# Mutating a helical minibinder against UPF0102 protein EDC63_11773

The surface this binder covers on UPF0102 protein EDC63_11773, from Pseudomonadota, has two parts: a strand-loop-strand segment carrying arginines and a tyrosine, and a helix mixing polar and nonpolar side chains. The binder has 82 residues and meets it with three helices.

Target sequence: MKTTGDQAELLAASYLQKQGLNLLEKNYRCRYGEIDLILRDQKTLVFAEVRLRRNLNFGGAASSITPQKQTRLILTAQHFLGSQHNPPPCRFDVVLLNELSLTNIEWIKNAFGQ

Starting binder: MDEEDEDLRFAREMIEAFLKLIRRKKKRKGGKEGAWPLLIEFFEDEIEDAEEEGKEDDEFYADQAKMFRRILEFLKEKRKKR

This is the structural model for those sequences.
Amino acid sequence: MKTTGDQAELLAASYLQKQGLNLLEKNYRCRYGEIDLILRDQKTLVFAEVRLRRNLNFGGAASSITPQKQTRLILTAQHFLGSQHNPPPCRFDVVLLNELSLTNIEWIKNAFGQ
Amino acid sequence: MDEEDEDLRFAREMIEAFLKLIRRKKKRKGGKEGAWPLLIEFFEDEIEDAEEEGKEDDEFYADQAKMFRRILEFLKEKRKKR
Repeated sequence: MKTTGDQAELLAASYLQKQGLNLLEKNYRCRYGEIDLILRDQKTLVFAEVRLRRNLNFGGAASSITPQKQTRLILTAQHFLGSQHNPPPCRFDVVLLNELSLTNIEWIKNAFGQ
Repeated sequence: MDEEDEDLRFAREMIEAFLKLIRRKKKRKGGKEGAWPLLIEFFEDEIEDAEEEGKEDDEFYADQAKMFRRILEFLKEKRKKR
């Protein structure tokens, strides 16, 4: 375990798996950026961004993702899907942690996209 | 293969995606002139963020900062020609 961000991602992944999602990838990277978690929720492919509420210095709601971040996440997700002829339905979720624990985790489905 | 060509393709895709997102938010006020400052800000912010992340000896972010600087230079050059 190297960073606070790595710890938050592990907790978020554990939480989502307990909710029934199957973890496919962690920290998927390409030239466009990085996606924290890629999971499957039944037939839907889920790209999840993990955030600590202590990082609310950006203004706006904690679940809010800037247009810049949304752009990079969308392009990174497309890169992940790149060679698939029949890509599955996809969505972008946010997992908000109040602290580095499983207490008070907030899971926001379809935080942006479309 | 030429890295510069790949960077230009990459830049086009990022710009198109970003413009699509901000156009949904702008209520269609008009003209394209309003997008230019947002594009500059986008890449300037991404350079700053990547350089902050690169301080942790993560070459991925260092490479991203270099790429975004190249894109920003390309955008500024295109503006001079238009």

All structures and outcomes here are computational predictions, and none comes from an assay. Residues belong to the binder unless marked as the target's. Each variant is made from the running best and compared with it, beginning with the starting binder.

## E6A, E13K, K25R and Y61R

Changing E to A at position 6, E to K at 13, K to R at 25 and Y to R at 61 is predicted to destabilize the complex. Originally, E13 hydrogen-bonds to target Y32 and Y61 to target E34, while E6 and K25 only graze the surface. The variant cannot be placed reliably, but added positive charge plausibly suits this arginine-rich site poorly.

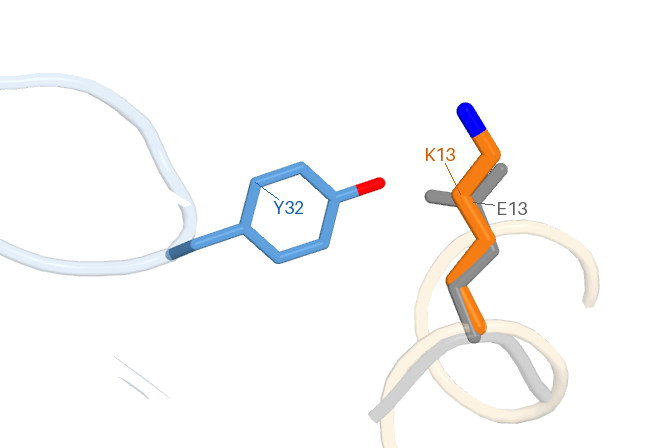
E to K at position 13 beside target Y32, with the old side chain gray, the new one orange and the target blue. Dashes in these pictures mark polar contacts in a single prediction; some don't hold up in repeat predictions, and the text doesn't count them.

## D7N, F10M and K25P

With D to N at position 7, F to M at 10 and K to P at 25, the design is predicted to bind about as well. N7 gives up the salt bridge to target R31, and F68 loses target R72. M10 still lies against target R31 and Y32, suggesting that this contact needs no aromatic ring. The starting binder stays the running best.

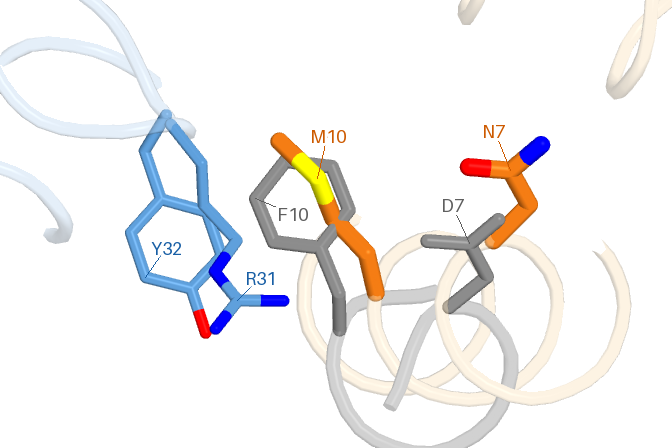
F to M at position 10 and D to N at 7, with target R31 and Y32.

## F10N, D58N, M67Y and F68W

After F to N at position 10, D to N at 58, M to Y at 67 and F to W at 68, the complex is expected to form far less readily. F10 and M67 normally cover target R31, D58 pairs with target R29, and F68 touches target R72. No dependable structure emerges, leaving lost nonpolar surface, lost charge and crowding all possible.

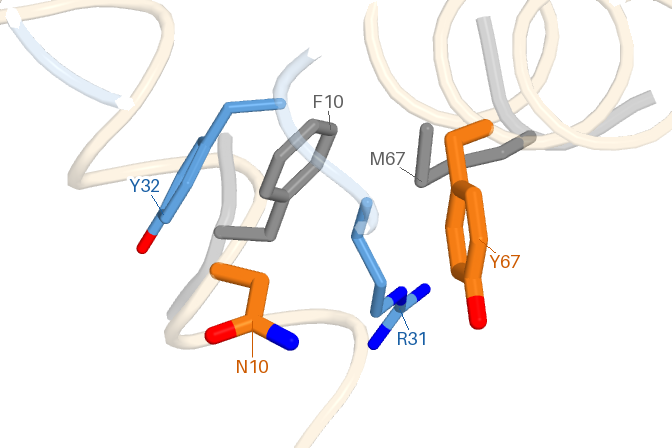
F to N at position 10 and M to Y at 67, overlaid on the earlier pose with target R31 and Y32.

## E6R, F42W and E46K

Predicted affinity drops with E to R at position 6, F to W at 42 and E to K at 46. In the second helix, F42 rests on target Q68 and T71, and E46 forms a salt bridge with target R72. The new arrangement is uncertain, but both charge reversals would put positive side chains near target arginines.

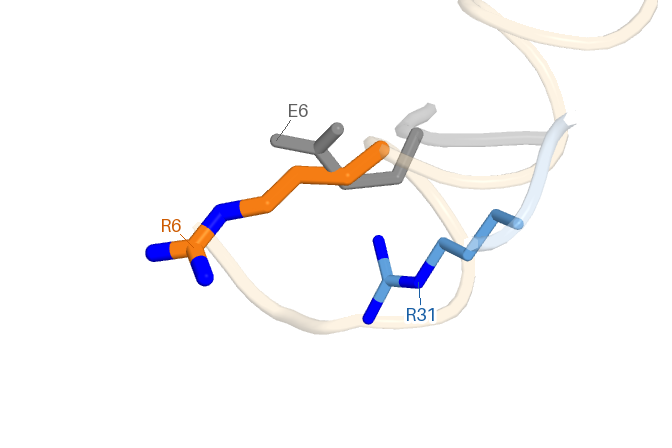
E to R at position 6, with target R31.

## F68L

F to L at position 68 leaves the complex's predicted stability about unchanged. This third-helix residue goes from packing against target R72 to hardly reaching it. Elsewhere, D45 and E46 gain contact with target Q68, while M14 loses target Y32. The ring looks dispensable, though the mutation is not kept.

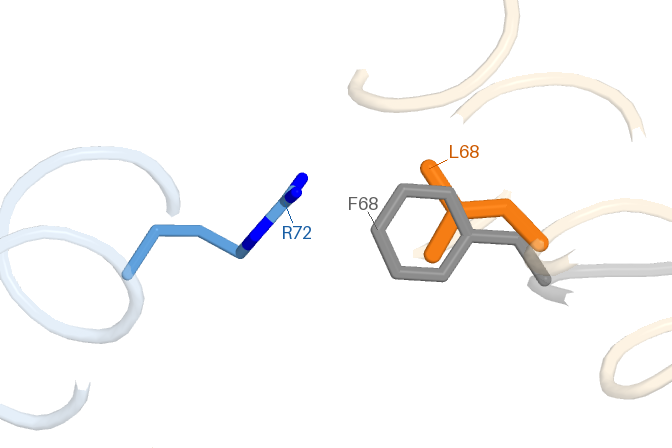
F to L at position 68, with target R72.

## F18L, R24K and E46R

F to L at position 18, R to K at 24 and E to R at 46 make predicted binding far worse. F18 normally spans target P67, Q68 and T71, whereas R24 is peripheral. The variant has no trustworthy binding geometry. Leucine may cover the target helix less fully, and R46 would face target R72 with a like charge.

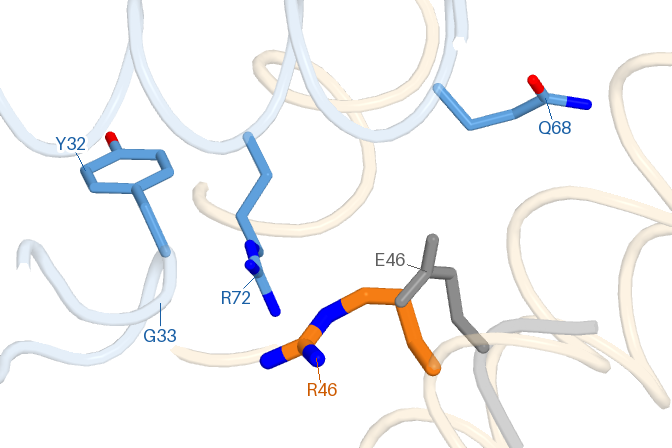
E to R at position 46, with target Y32, G33, Q68 and R72.

## F60Y

With F to Y at position 60, the complex is predicted to form more readily. In the third helix, F60 lies against target R29, C30 and G33. Tyrosine keeps the packing against target R29 and hydrogen-bonds to the backbone of target C30 and G33. A hydroxyl is the only addition, so those bonds probably explain the gain, even though M14 loses target Y32. This becomes the running best.

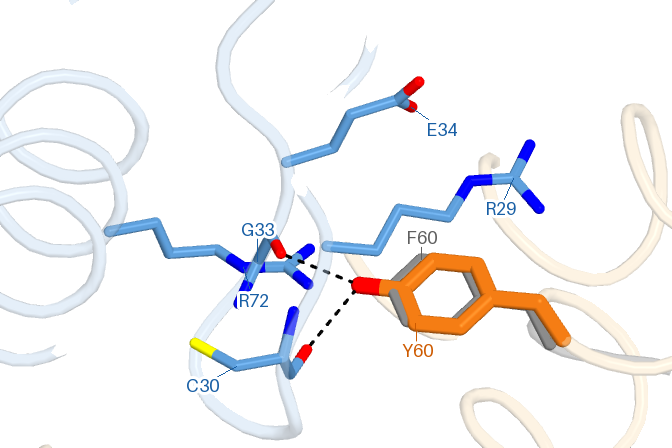
F to Y at position 60, with target R29, C30, G33, E34 and R72.

## E6Q, E13K, Y61F and Q64E

Computed affinity falls sharply with E to Q at position 6, E to K at 13, Y to F at 61 and Q to E at 64. All four make polar contacts in the running best: E6 with target R31, E13 with target Y32, Y61 with target E34, and Q64 with the target's R72 and R31 backbone. Disturbing them together may be too much, but without a reliable structure the cause stays open.

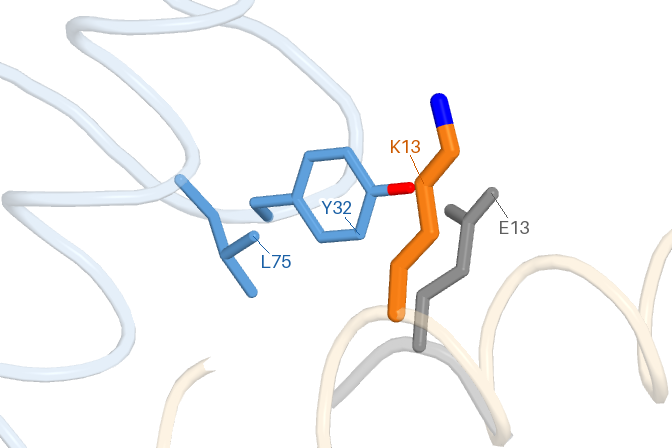
E to K at position 13, with target Y32 and L75.

## F10I, A17V, L21I and Y61F

F to I at position 10, A to V at 17, L to I at 21 and Y to F at 61 greatly stabilize the modelled complex. Where A17 reaches only target L75, V17 also meets target T71 and I74. I21 adds target T71 to its contacts with target P67 and Q70, and I10 retains target R31 and Y32. F61 gives up the hydrogen bond to target E34, while R9 gains one to target Y32.

Branched side chains on successive turns of the first helix seem to fit the target helix more closely, although no single mutation can take the credit. All four are carried forward.

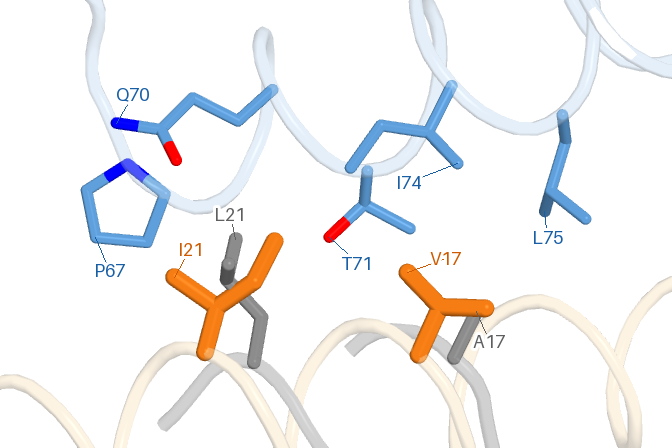
L to I at position 21 and A to V at 17, with target P67, Q70, T71, I74 and L75.

## E6H, E46D, D58E and R70N

With E to H at position 6, E to D at 46, D to E at 58 and R to N at 70, the design is expected to bind far worse. E58 loses the loop's salt bridge to target R29, and the first helix sheds contacts with target Y32, T71 and L75. Yet D57 picks up target R29, D46 still pairs with target R72, H6 hydrogen-bonds to target R31, and N70 removes a nearby like charge. The contacts do not readily explain so large a drop.

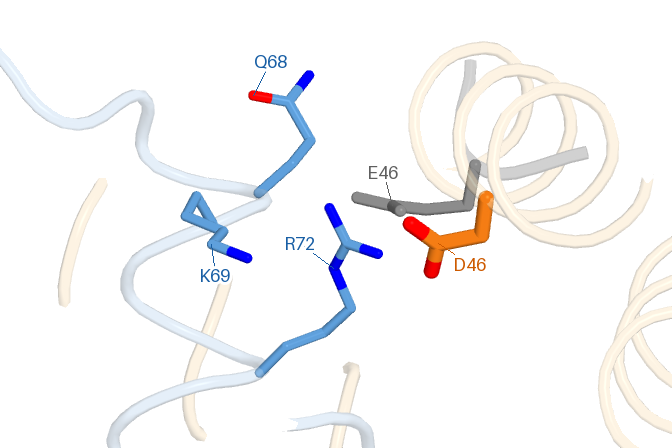
E to D at position 46, with target Q68, K69 and R72.

## M67P

After M to P at position 67, the complex is predicted to form far less readily. Methionine leans on target R31 from within the third helix, and the variant finds no convincing placement. Proline lacks a backbone NH, so it probably distorts this helix as well as removing the contact.

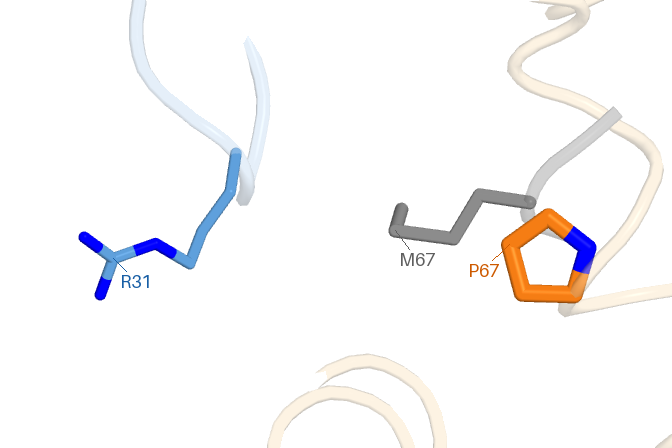
M to P at position 67, with target R31.

## D7Y, E13L and Y60D

Predicted affinity is greatly diminished by D to Y at position 7, E to L at 13 and Y to D at 60. The variant's contacts cannot be read with confidence. Chemically, Y7 cannot keep the salt bridge to target R31, nor L13 the hydrogen bond to target Y32. D60 is probably too short to reach the target backbone as tyrosine does.

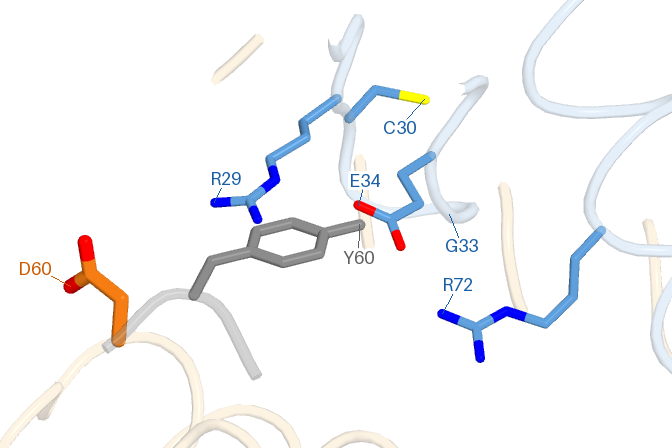
Y to D at position 60, overlaid on the earlier pose with target R29, C30, G33, E34 and R72.

## E56D

E to D at position 56 leaves the modelled complex about as stable as before. Neither side chain at this second-helix position makes lasting contact with the target, and the charge is the same, which fits a neutral result. E56 stays.

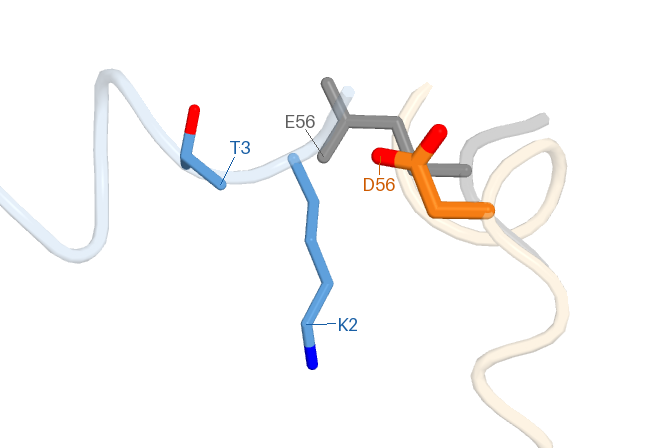
E to D at position 56, with target K2 and T3.

## F42E

F to E at position 42 makes predicted binding far worse. Glutamate still touches target Q68 but no longer target T71, and M14 loses target T71 and L75 while gaining target R72. The likely problem is a charge, costly to strip of water, where a ring supported the surrounding nonpolar packing.

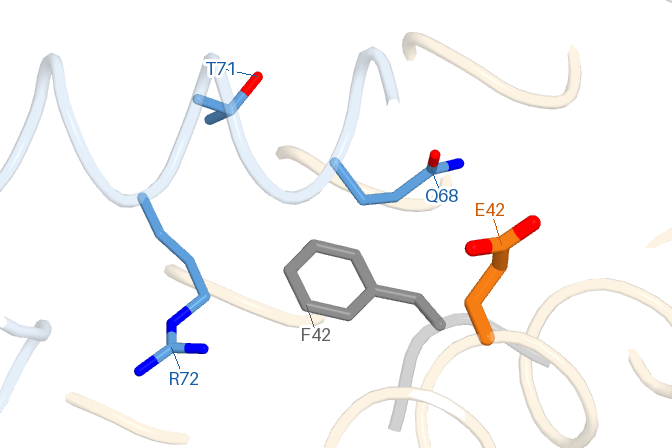
F to E at position 42, with target Q68, T71 and R72.

## I10V, F18H, K32L and M67L

With I to V at position 10, F to H at 18, K to L at 32 and M to L at 67, the complex is expected to form much less readily. V10, H18 and L67 keep their partners, H18 even adds a hydrogen bond to target T71, and position 32 stays out of contact. E13 loses target L75 and M14 loses target T71. These small shifts explain little, though burying a more polar ring at 18 may cost more than its hydrogen bond repays.

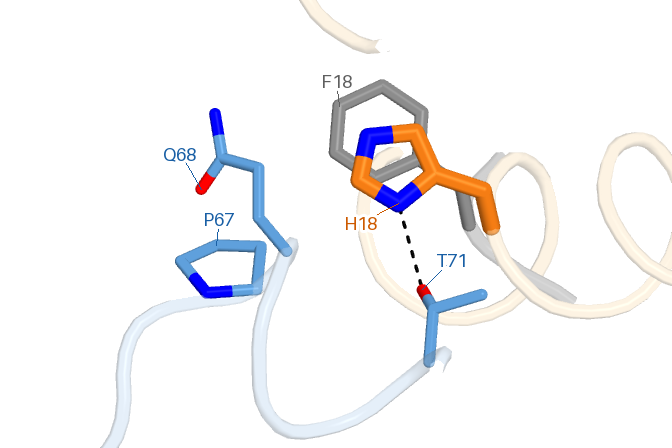
F to H at position 18, with target P67, Q68 and T71.

## I10L, V17Y, E56G and Y60W

Computed affinity declines with I to L at position 10, V to Y at 17, E to G at 56 and Y to W at 60. L10 keeps the same partners and G56 has none. Y17 touches target I74 and L75 but misses target T71, while W60 lies against target R29, G33 and E34 without tyrosine's backbone hydrogen bonds. Extra bulk seems a poor substitute for those specific contacts.

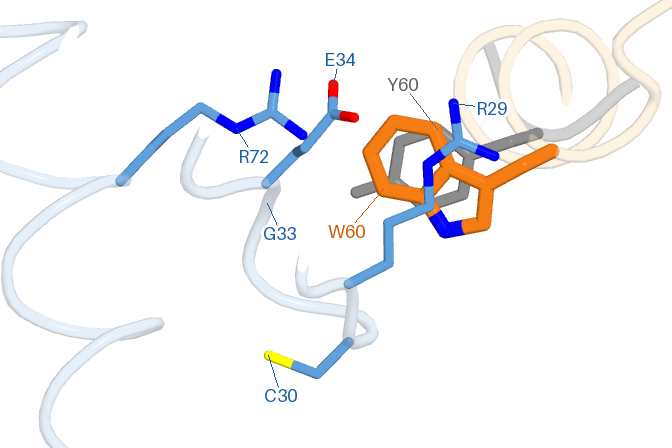
Y to W at position 60, with target R29, C30, G33, E34 and R72.

## E6Q, R9E and F42V

E to Q at position 6, R to E at 9 and F to V at 42 strongly destabilize the predicted complex. Q6 remains marginal, and E9 loses the hydrogen bond to target Y32. V42 misses target T71, as does M14, and V17 comes away from target I74 and L75. The resemblance to glutamate at 42 suggests that this position needs size as well as nonpolar character.

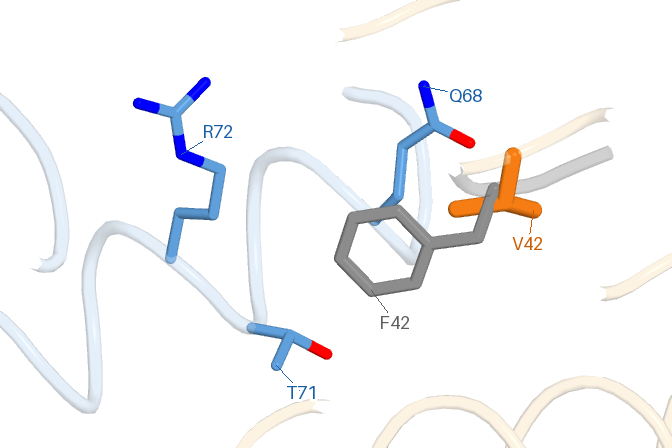
F to V at position 42, with target Q68, T71 and R72.

## R9F, E13Q and F68L

With R to F at position 9, E to Q at 13 and F to L at 68, the design is predicted to bind better. Positions 9 and 13 both lose hydrogen bonds to target Y32, although Q13 still rests on target Y32 and L75, and L68 only brushes target R72. M14 trades target T71 for target R72, E46 gains target Q68, and Y60 adds packing against target G33. The interface may settle more snugly, but the contacts give no clear cause. All three are kept.

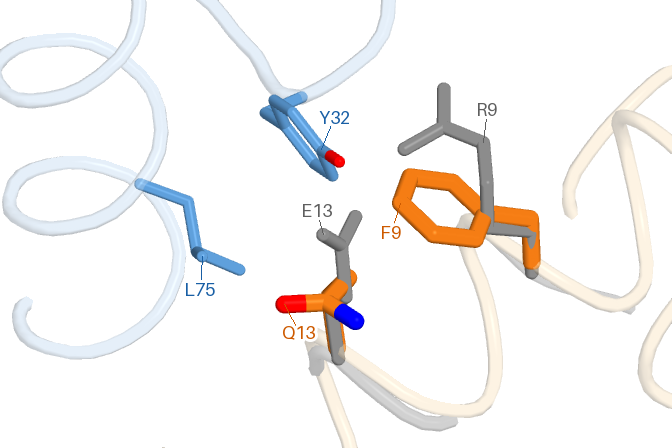
E to Q at position 13 and R to F at 9, with target Y32 and L75.

## The overall best and what this target wants

That variant is the overall best, with predicted binding far better than the start. It carries F9, I10, Q13, V17, I21, Y60, F61 and L68.

Final binder: MDEEDEDLFIARQMIEVFLKIIRRKKKRKGGKEGAWPLLIEFFEDEIEDAEEEGKEDDEYFADQAKMLRRILEFLKEKRKKR

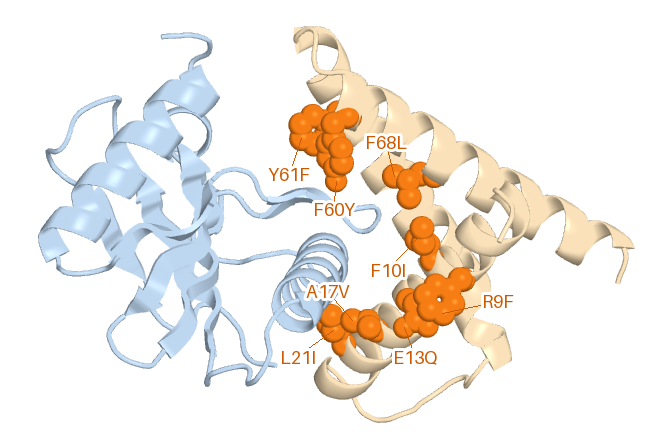
The final complex, with the target pale blue, the binder pale orange and side chains that differ from the start as orange spheres.

The predictions favor nonpolar cover over the target helix from P67 to L75: M14, branched V17 and I21, and phenylalanine at 18 and 42. Of these, only F42 is tested alone. Across the target's strands and loop, they favor tyrosine at 60 to bond with the backbone, and nonpolar side chains at 10 and 67 against target R31. D7, E46 and D58 pair with target R31, R72 and R29 respectively, although the first pairing seems expendable, and Q64 links the two parts of the site through hydrogen bonds.

The predictions argue against proline at 67 and glutamate at 42. Less directly, the combined mutations suggest avoiding positive charge at 13 or 46, smaller or more polar residues at 18 and 42, and any replacement at 60 that gives up tyrosine's hydrogen bonds to the target backbone.